# Designing a minibinder against an Escherichia coli DUF559 protein

The target is a DUF559 domain-containing protein from Escherichia coli, and the sequence used may be just one domain of it.

Target sequence: MRDNCKNMIRKRYEHAGLTMYEKLKGVKLIRQYPVDVAGNKYFIDGYDPVNNVAVEIDESHHKRQVKSDAIRQKRIEDYLGCKFFRCAIS

The 70-residue starting binder: NPEEKFKTAEELKKEIDRLLKEAEKEKSKEILDRIYKLFSILIDRADYDTPFQQKMKPKLVKLEIAIEDQ

Predicted structure:
Amino acid sequence: MRDNCKNMIRKRYEHAGLTMYEKLKGVKLIRQYPVDVAGNKYFIDGYDPVNNVAVEIDESHHKRQVKSDAIRQKRIEDYLGCKFFRCAIS
Amino acid sequence: NPEEKFKTAEELKKEIDRLLKEAEKEKSKEILDRIYKLFSILIDRADYDTPFQQKMKPKLVKLEIAIEDQ
Repeated sequence: MRDNCKNMIRKRYEHAGLTMYEKLKGVKLIRQYPVDVAGNKYFIDGYDPVNNVAVEIDESHHKRQVKSDAIRQKRIEDYLGCKFFRCAIS
Repeated sequence: NPEEKFKTAEELKKEIDRLLKEAEKEKSKEILDRIYKLFSILIDRADYDTPFQQKMKPKLVKLEIAIEDQ
């Protein structure tokens, strides 16, 4: 029960943030876009294939995941040649 | 709206702040859509995530949720 509530809240913020991006840019995002970078499997919150932009909504994590987020972002950027748009929800 | 492209960043920020207060009060999707149009102009002018943009993004996300919950 409590884990389901946390997942629903996280998904609500993620959904709302991706909707905001779509409206701001006039684009459509592919949700939970899979990438495999040398055996490291990632799911991008929302991906814009027309403009090659990875969109991430950071609503549940702060400073503790800064290093791993940077590594993940670098790997995805290098693999796709994309830009990252990050929305920090505190 | 081509006229809005000629507004200064400060004029746009003031209008966005005014519309945000109205949208929060009215829970209005139409006003939120207007905010998105103005905010997109500011984003397109900047090559970086400005302090105003950082402040506004979570407010817009919360407003989206509030409108959905109506």

The site combines a helical stretch of the target, from Arg12 to Lys25, with the strand from Phe85 to Ile89 and the terminal Ser90. The binder faces it with helices 3 and 4.

All structures and outcomes here are computed, not measured, with each effect taken from a comparison of how modelled interfaces score. Each step makes one or two replacements in the running best. Replaced residues belong to the binder, and the residues they touch belong to the target.

## Around the target's Met20 and Lys23

Step 1 changes tyrosine 36 to lysine, removing a helix 3 ring that lies against Met20, Lys23 and Leu24. The variant scores far below the starting design and has no reliable predicted placement. Lysine probably cannot cover this greasy patch as a ring does, and it brings positive charge near the target's Lys23.

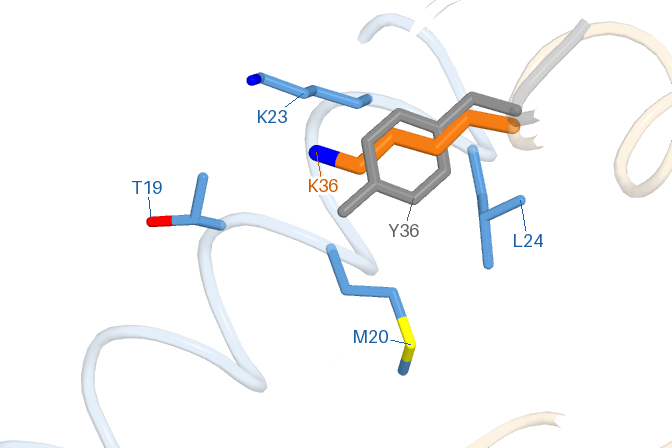
Tyrosine 36 to lysine, overlaid on the earlier pose near the target's Met20, Lys23 and Leu24, with the old side chain gray, the new one orange and target residues blue. Each close-up shows one of several predicted models, with close polar atoms joined by dashes; some don't hold up in repeat predictions, and the text doesn't count them.

In step 2, leucine 60 to asparagine alters a helix 4 residue that rests on Met20. This too scores far below the start, and how it docks is uncertain. A polar amide is likely a poor partner for methionine's nonpolar side chain.

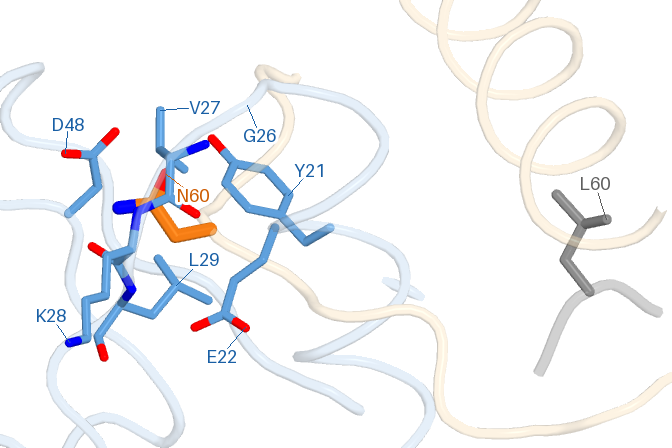
Leucine 60 to asparagine, overlaid on the earlier pose, with target residues including Tyr21, Glu22 and Val27.

Step 3 takes glutamate 64 to glutamine, where the helix 4 acid forms a salt bridge with Lys23. It scores above the start and becomes the running best. The binder's Gln64 lies against Ala16 and Thr19 instead. A neutral side chain may settle onto this part of the target's helix more easily than a charged one.

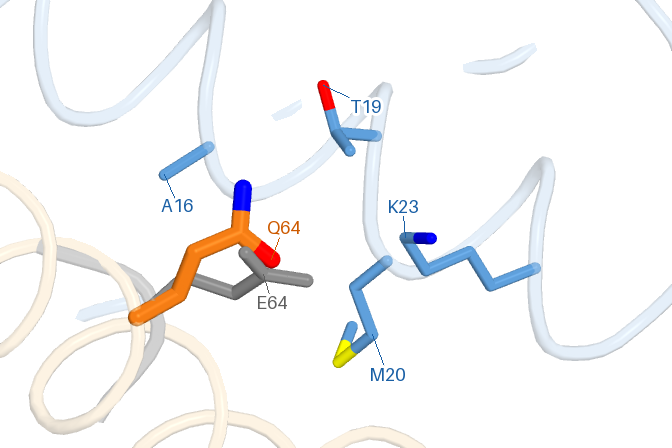
Glutamate 64 to glutamine, with the target's Ala16, Thr19, Met20 and Lys23.

Step 4 pairs aspartate 33 to serine with glutamate 68 to aspartate. In the running best, these acids form salt bridges with Lys23 and Arg12, respectively. The pair scores far above that design, and both replacements are carried forward. Neither new residue keeps a steady hold on the target, and the binder's Lys29 is no longer close to the like charge of Lys23. Relief of that repulsion may help, but the credit cannot be divided between the replacements.

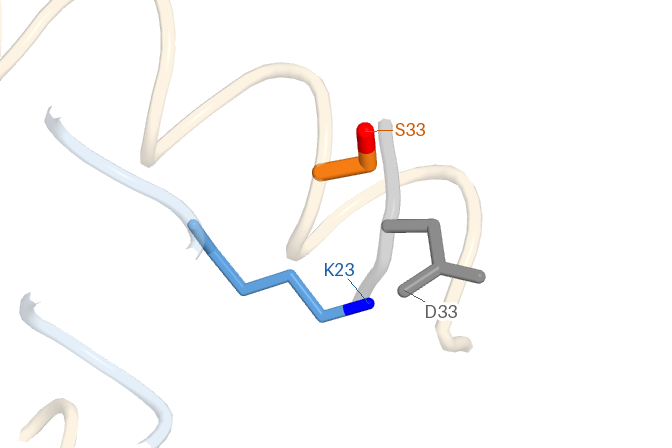
Aspartate 33 to serine, with the target's Lys23.

## The target's Leu24 and Lys25, and the neighbouring strand

Step 5 tries aspartate 44 to glutamate. In the running best, this helix 3 aspartate makes a salt bridge with Lys25. The longer acid scores far below it. Glu44 finds no lasting partner, and although the binder's Ile43 now reaches Leu24, two hydrogen bonds to the target's backbone disappear: Ser40 to Leu24 and Lys57 to Arg86. Since the charge is unchanged, side-chain length seems to matter.

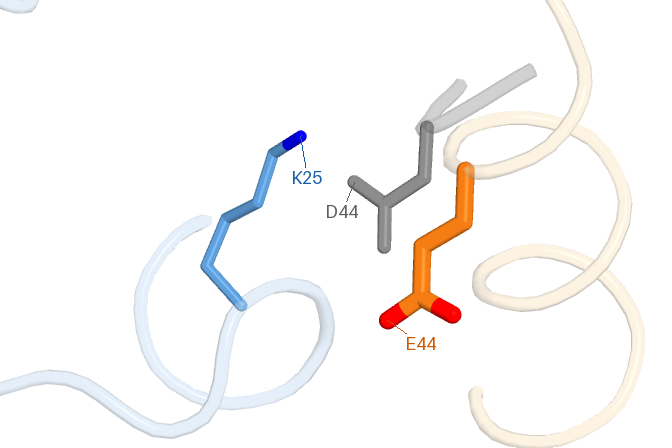
Aspartate 44 to glutamate, with the target's Lys25.

Phenylalanine 39 to serine, in step 6, replaces a helix 3 ring that leans on Leu24. The result scores far below the running best. Serine only grazes Leu24, which the binder's Ile43 now contacts, and the Asp44 salt bridge and Lys57 hydrogen bond are lost. The ring may both cover the leucine and hold the helix where those polar contacts can form.

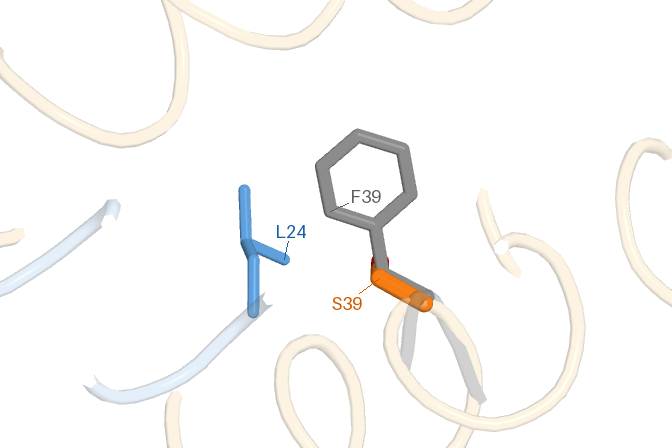
Phenylalanine 39 to serine beside the target's Leu24, with the old binder overlaid on the new pose.

Step 7 combines aspartate 44 to glutamine with lysine 57 to valine. The aspartate pairs with Lys25, while the helix 4 lysine lies along Met20, Phe85 and Cys87 and hydrogen bonds to the backbone of Arg86. Together they score far below the running best. Gln44 has no stable contact, and Val57 reaches only Cys87. The binder's Ile43, Tyr48 and Gln53 gain contacts, but its Tyr36 loses Leu24 and its Ser40 loses the backbone bond. Either the missing charge or the shorter reach could be responsible.

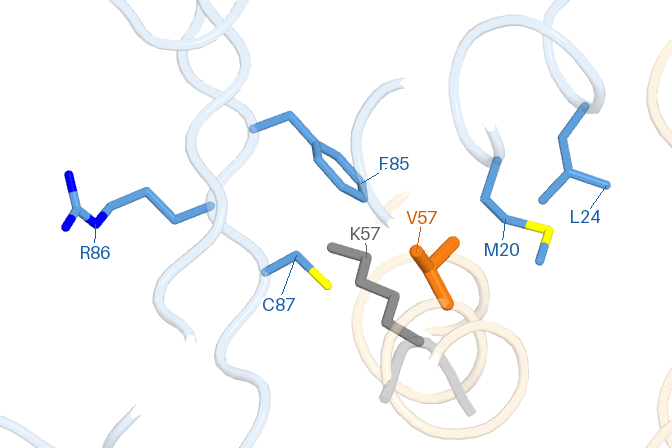
Lysine 57 to valine, with the target's Met20, Leu24, Phe85, Arg86 and Cys87.

## Along the target's helical face

In step 8 the replacement is isoleucine 65 to threonine, at a helix 4 position nestled against Arg12, Tyr13 and Ala16. It scores far below the running best, with no dependable binding arrangement predicted. Threonine keeps the branched shape but is smaller and more polar, so this spot probably needs hydrophobic bulk.

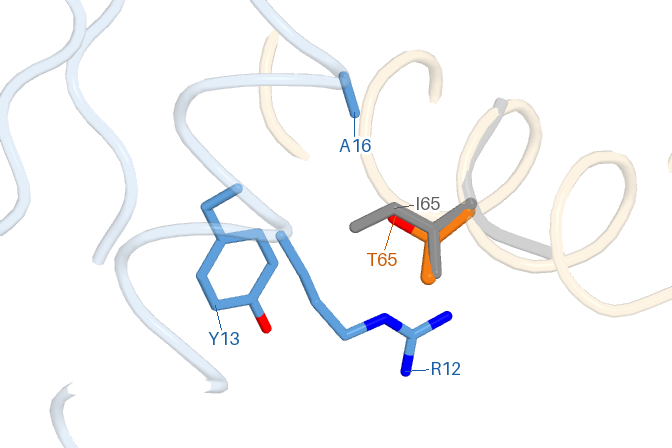
Isoleucine 65 to threonine, overlaid on the earlier pose, with the target's Arg12, Tyr13 and Ala16.

Step 9 returns to the ring against Leu24 with phenylalanine 39 to isoleucine. This variant scores far below the running best. Isoleucine still contacts Leu24, but the binder shifts, losing the Ser40 hydrogen bond and the Asp44 salt bridge. Taken with the serine result, this suggests that the ring's size and shape position the helix, and that hydrophobicity alone is insufficient.

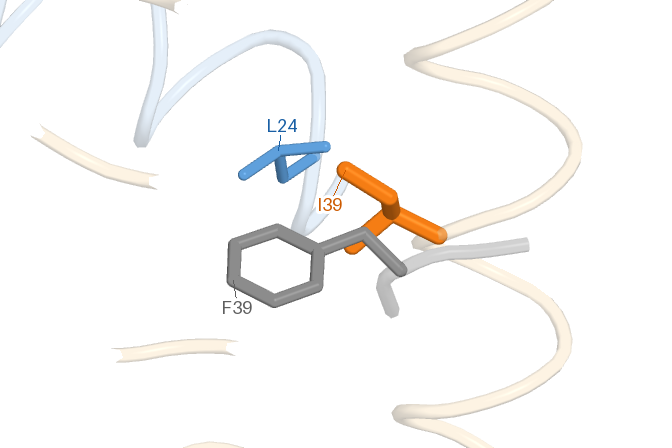
Phenylalanine 39 to isoleucine, with the target's Leu24.

Step 10 changes aspartate 44 to serine, again at the partner of Lys25. The design scores far below the running best, and its position on the target is unresolved. With glutamate, glutamine and serine all failing to keep the salt bridge, the likely requirement is a negative charge at aspartate's reach.

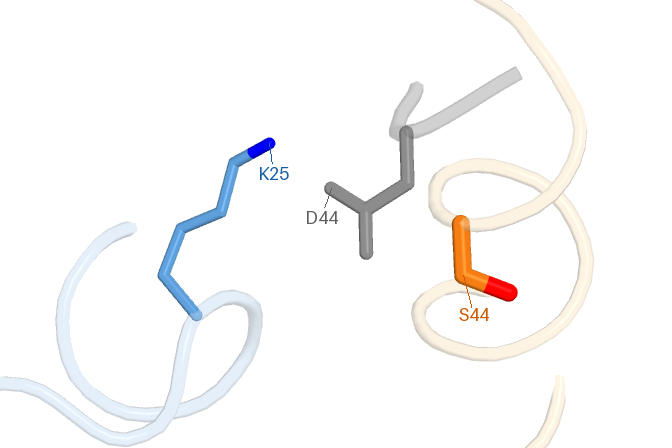
Aspartate 44 to serine, with the target's Lys25.

Leucine 60 to glutamate, step 11, puts an acid in place of the side chain resting on Met20. It scores far below the running best and yields no trustworthy docked structure. As with asparagine, the probable cost is burying a polar group against a nonpolar surface.

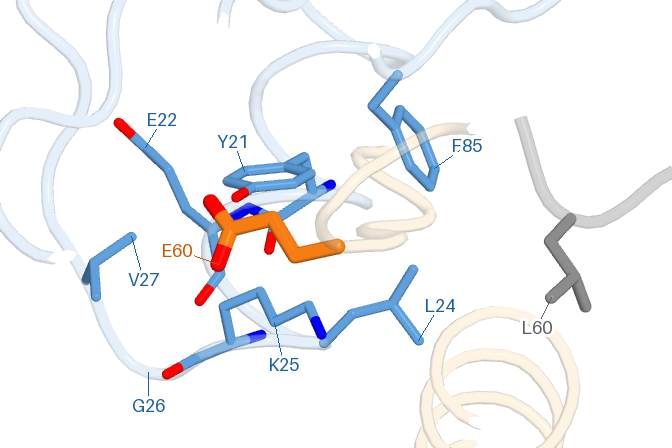
Leucine 60 to glutamate, overlaid on the earlier pose, with target residues including Tyr21, Leu24, Lys25 and Phe85.

## The target's last strand and nearby Leu24

Step 12 makes aspartate 49 to glycine in a binder loop, where the aspartate only brushes Arg86. The variant scores far below the running best, and the prediction cannot place it with confidence. So faint a contact does not explain the drop, though glycine may loosen the loop between the two contacting helices.

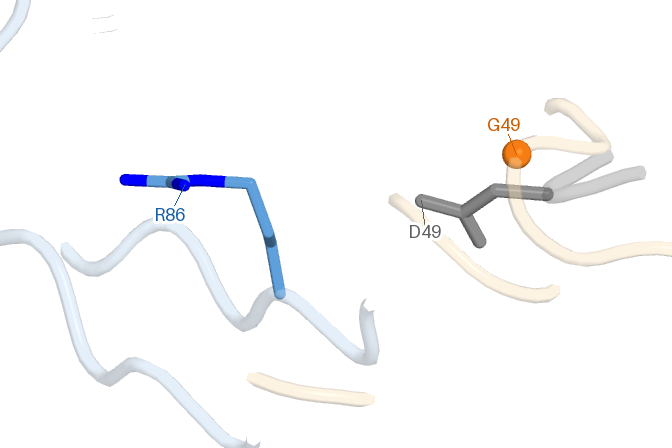
Aspartate 49 to glycine, overlaid on the earlier pose, with the target's Arg86.

Step 13 joins lysine 57 to phenylalanine with proline 58 to alanine. The lysine spans Met20, Phe85 and Cys87 and bonds to the Arg86 backbone, while the proline skims Cys87, Ala88 and Ile89. The combination scores far below the running best. Phe57 touches Gly17, Met20, Tyr21, Leu24, Phe85 and Cys87, and Ala58 meets Ile89. The binder's Gln54 takes over the Arg86 bond, and its Lys62 reaches Ile89 and Ser90. However, the Ser40 hydrogen bond and Asp44 salt bridge are gone. The ring may displace helix 3, although this pair cannot isolate the cause.

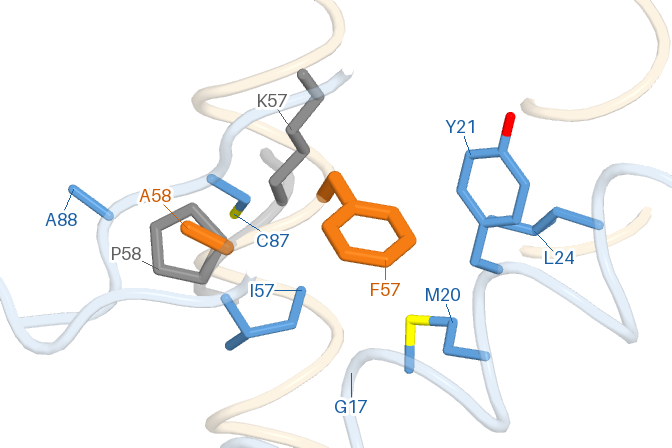
Lysine 57 to phenylalanine and proline 58 to alanine, with target residues including Met20, Tyr21, Leu24, Cys87 and Ala88.

In step 14, serine 40 to alanine removes the hydroxyl from a helix 3 residue that sits against Leu24 and hydrogen bonds to its backbone. Alanine scores far below the running best. It hardly reaches Leu24, while the binder's Pro58 gains contact with Ile89. Because only the hydroxyl is missing, that hydrogen bond is probably an important anchor.

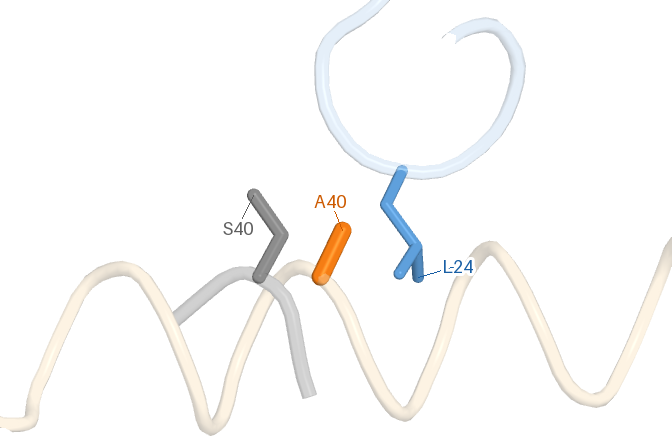
Serine 40 to alanine, with the target's Leu24.

Step 15 is proline 58 to serine, at the helix 4 position that lightly touches Cys87, Ala88 and Ile89. Scoring above the running best, this variant takes its place. The binder's Ser58 and Lys62 both hydrogen bond to the backbone of Ser90, while its Val61 loses contact with Gly17. The new bonds plausibly secure the end of the target's chain, and removing a proline may also let the helix sit more regularly.

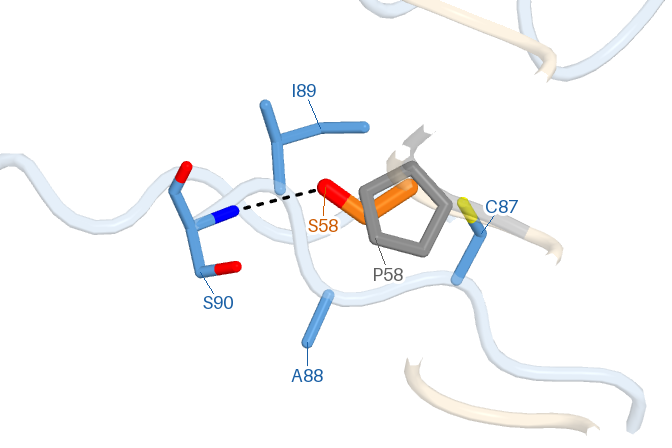
Proline 58 to serine, with the target's Cys87, Ala88, Ile89 and Ser90.

## The binder's helix 3 and the first turns of helix 4

Step 16 repeats tyrosine 36 to lysine in the current design, where the ring still covers Met20, Lys23 and Leu24. It scores below the running best, by a smaller margin than in step 1. This time a pose is predicted, with lysine just skirting Lys23 and Leu24 and missing Met20. The replacements carried forward may cushion the loss, but the ring still appears to be the better cover.

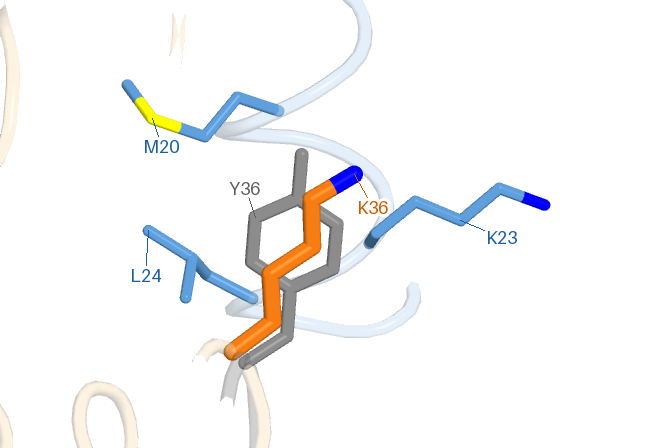
Tyrosine 36 to lysine, with the target's Met20, Lys23 and Leu24.

Proline 51 to glutamate, in step 17, alters a residue early in helix 4 that has no regular contact with the target. The variant scores far below the running best. Glutamate makes no such contact either, so the interface offers no explanation. Proline may help set the start of the helix.

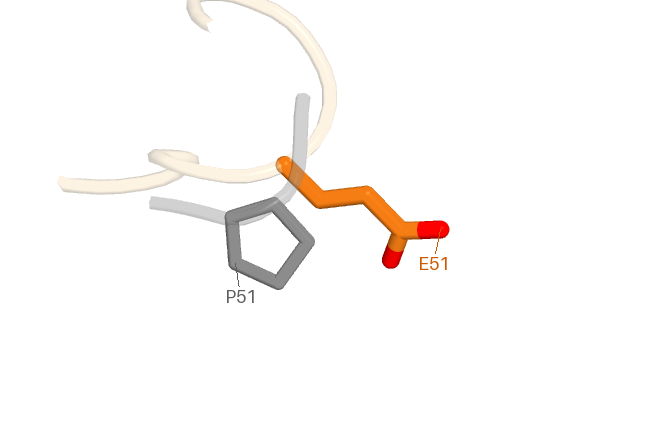
Proline 51 to glutamate, with no target residue near enough to draw.

Step 18 makes lysine 57 to phenylalanine alone, replacing the side chain that lies along Met20, Phe85 and Cys87 and bonds to Arg86. It scores far below the running best. The ring makes the same broad contacts as in step 13, and the binder's Ile43, Ser58 and Val61 gain contacts with Leu24, Ala88 and Gly17, respectively. Yet the Arg86 bond is lost, Ser40 leaves Leu24, and Asp44 parts from Lys25. The ring alone is enough to cause a drop, probably by crowding helix 3 away from its anchors.

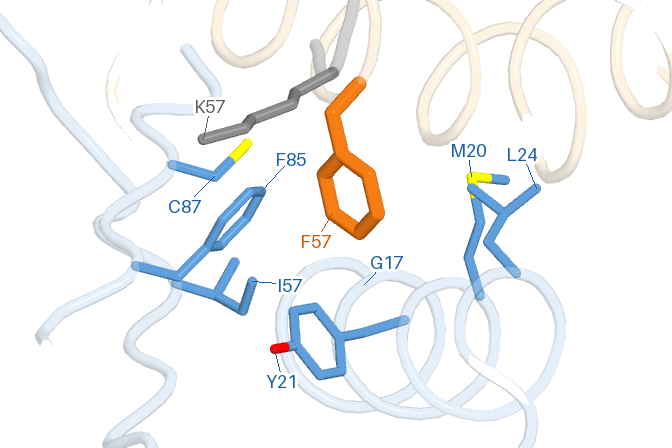
Lysine 57 to phenylalanine, with target residues including Gly17, Met20, Tyr21, Leu24, Phe85 and Cys87.

Step 19 couples lysine 57 to phenylalanine with leucine 60 to methionine. Both old residues touch Met20, and the lysine also engages the strand. This design scores far below the running best. Met60 keeps the Met20 contact and the binder's Gln54 gains one with Phe85, but Ser40 and Asp44 again lose their partners. Methionine does not rescue the phenylalanine, and its own effect remains unknown.

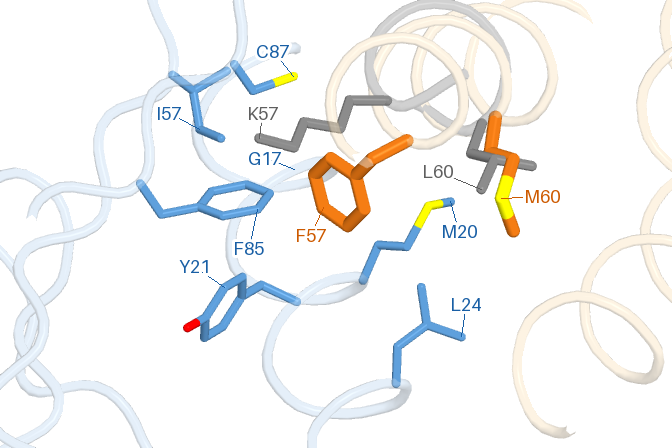
Lysine 57 to phenylalanine and leucine 60 to methionine, with target residues including Met20, Tyr21, Leu24, Phe85 and Cys87.

## The complete interface

The best design overall comes from step 15. It carries glutamate 64 to glutamine, aspartate 33 to serine, glutamate 68 to aspartate and proline 58 to serine. It scores far above the start, and its interface is predicted with confidence.

Final sequence: NPEEKFKTAEELKKEIDRLLKEAEKEKSKEILSRIYKLFSILIDRADYDTPFQQKMKSKLVKLQIAIDDQ

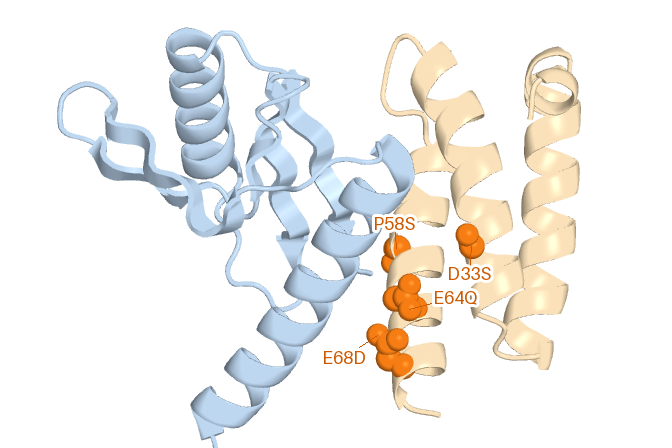
The final complex, with the target pale blue, the binder pale orange and side chains that differ from the start shown as orange spheres.

The predictions favor hydrophobic cover along the target's helical face. On the binder, that means the rings of Tyr36 and Phe39 over Leu24, Leu60 and the untested Val61 against Met20, and Ile65 beside Tyr13 and Ala16.

They also favor precisely placed polar anchors: the binder's Ser40 hydroxyl at the Leu24 backbone, its short Asp44 at Lys25, its long Lys57 reaching the Arg86 backbone, and its Ser58 and Lys62 at Ser90. The binder's Asp69 pairs with Arg12 but is never varied. Salt bridges to the target's Lys23 appear dispensable, with neutral residues at binder positions 33 and 64 in the best design.

The replacements to avoid, by these predictions, are polar residues at binder positions 36, 39, 60 and 65, isoleucine at 39, and phenylalanine at 57, whose extra contacts come at the expense of the helix 3 anchors. The binder's Asp49 and Pro51 are also best kept, despite having little or no contact with the target.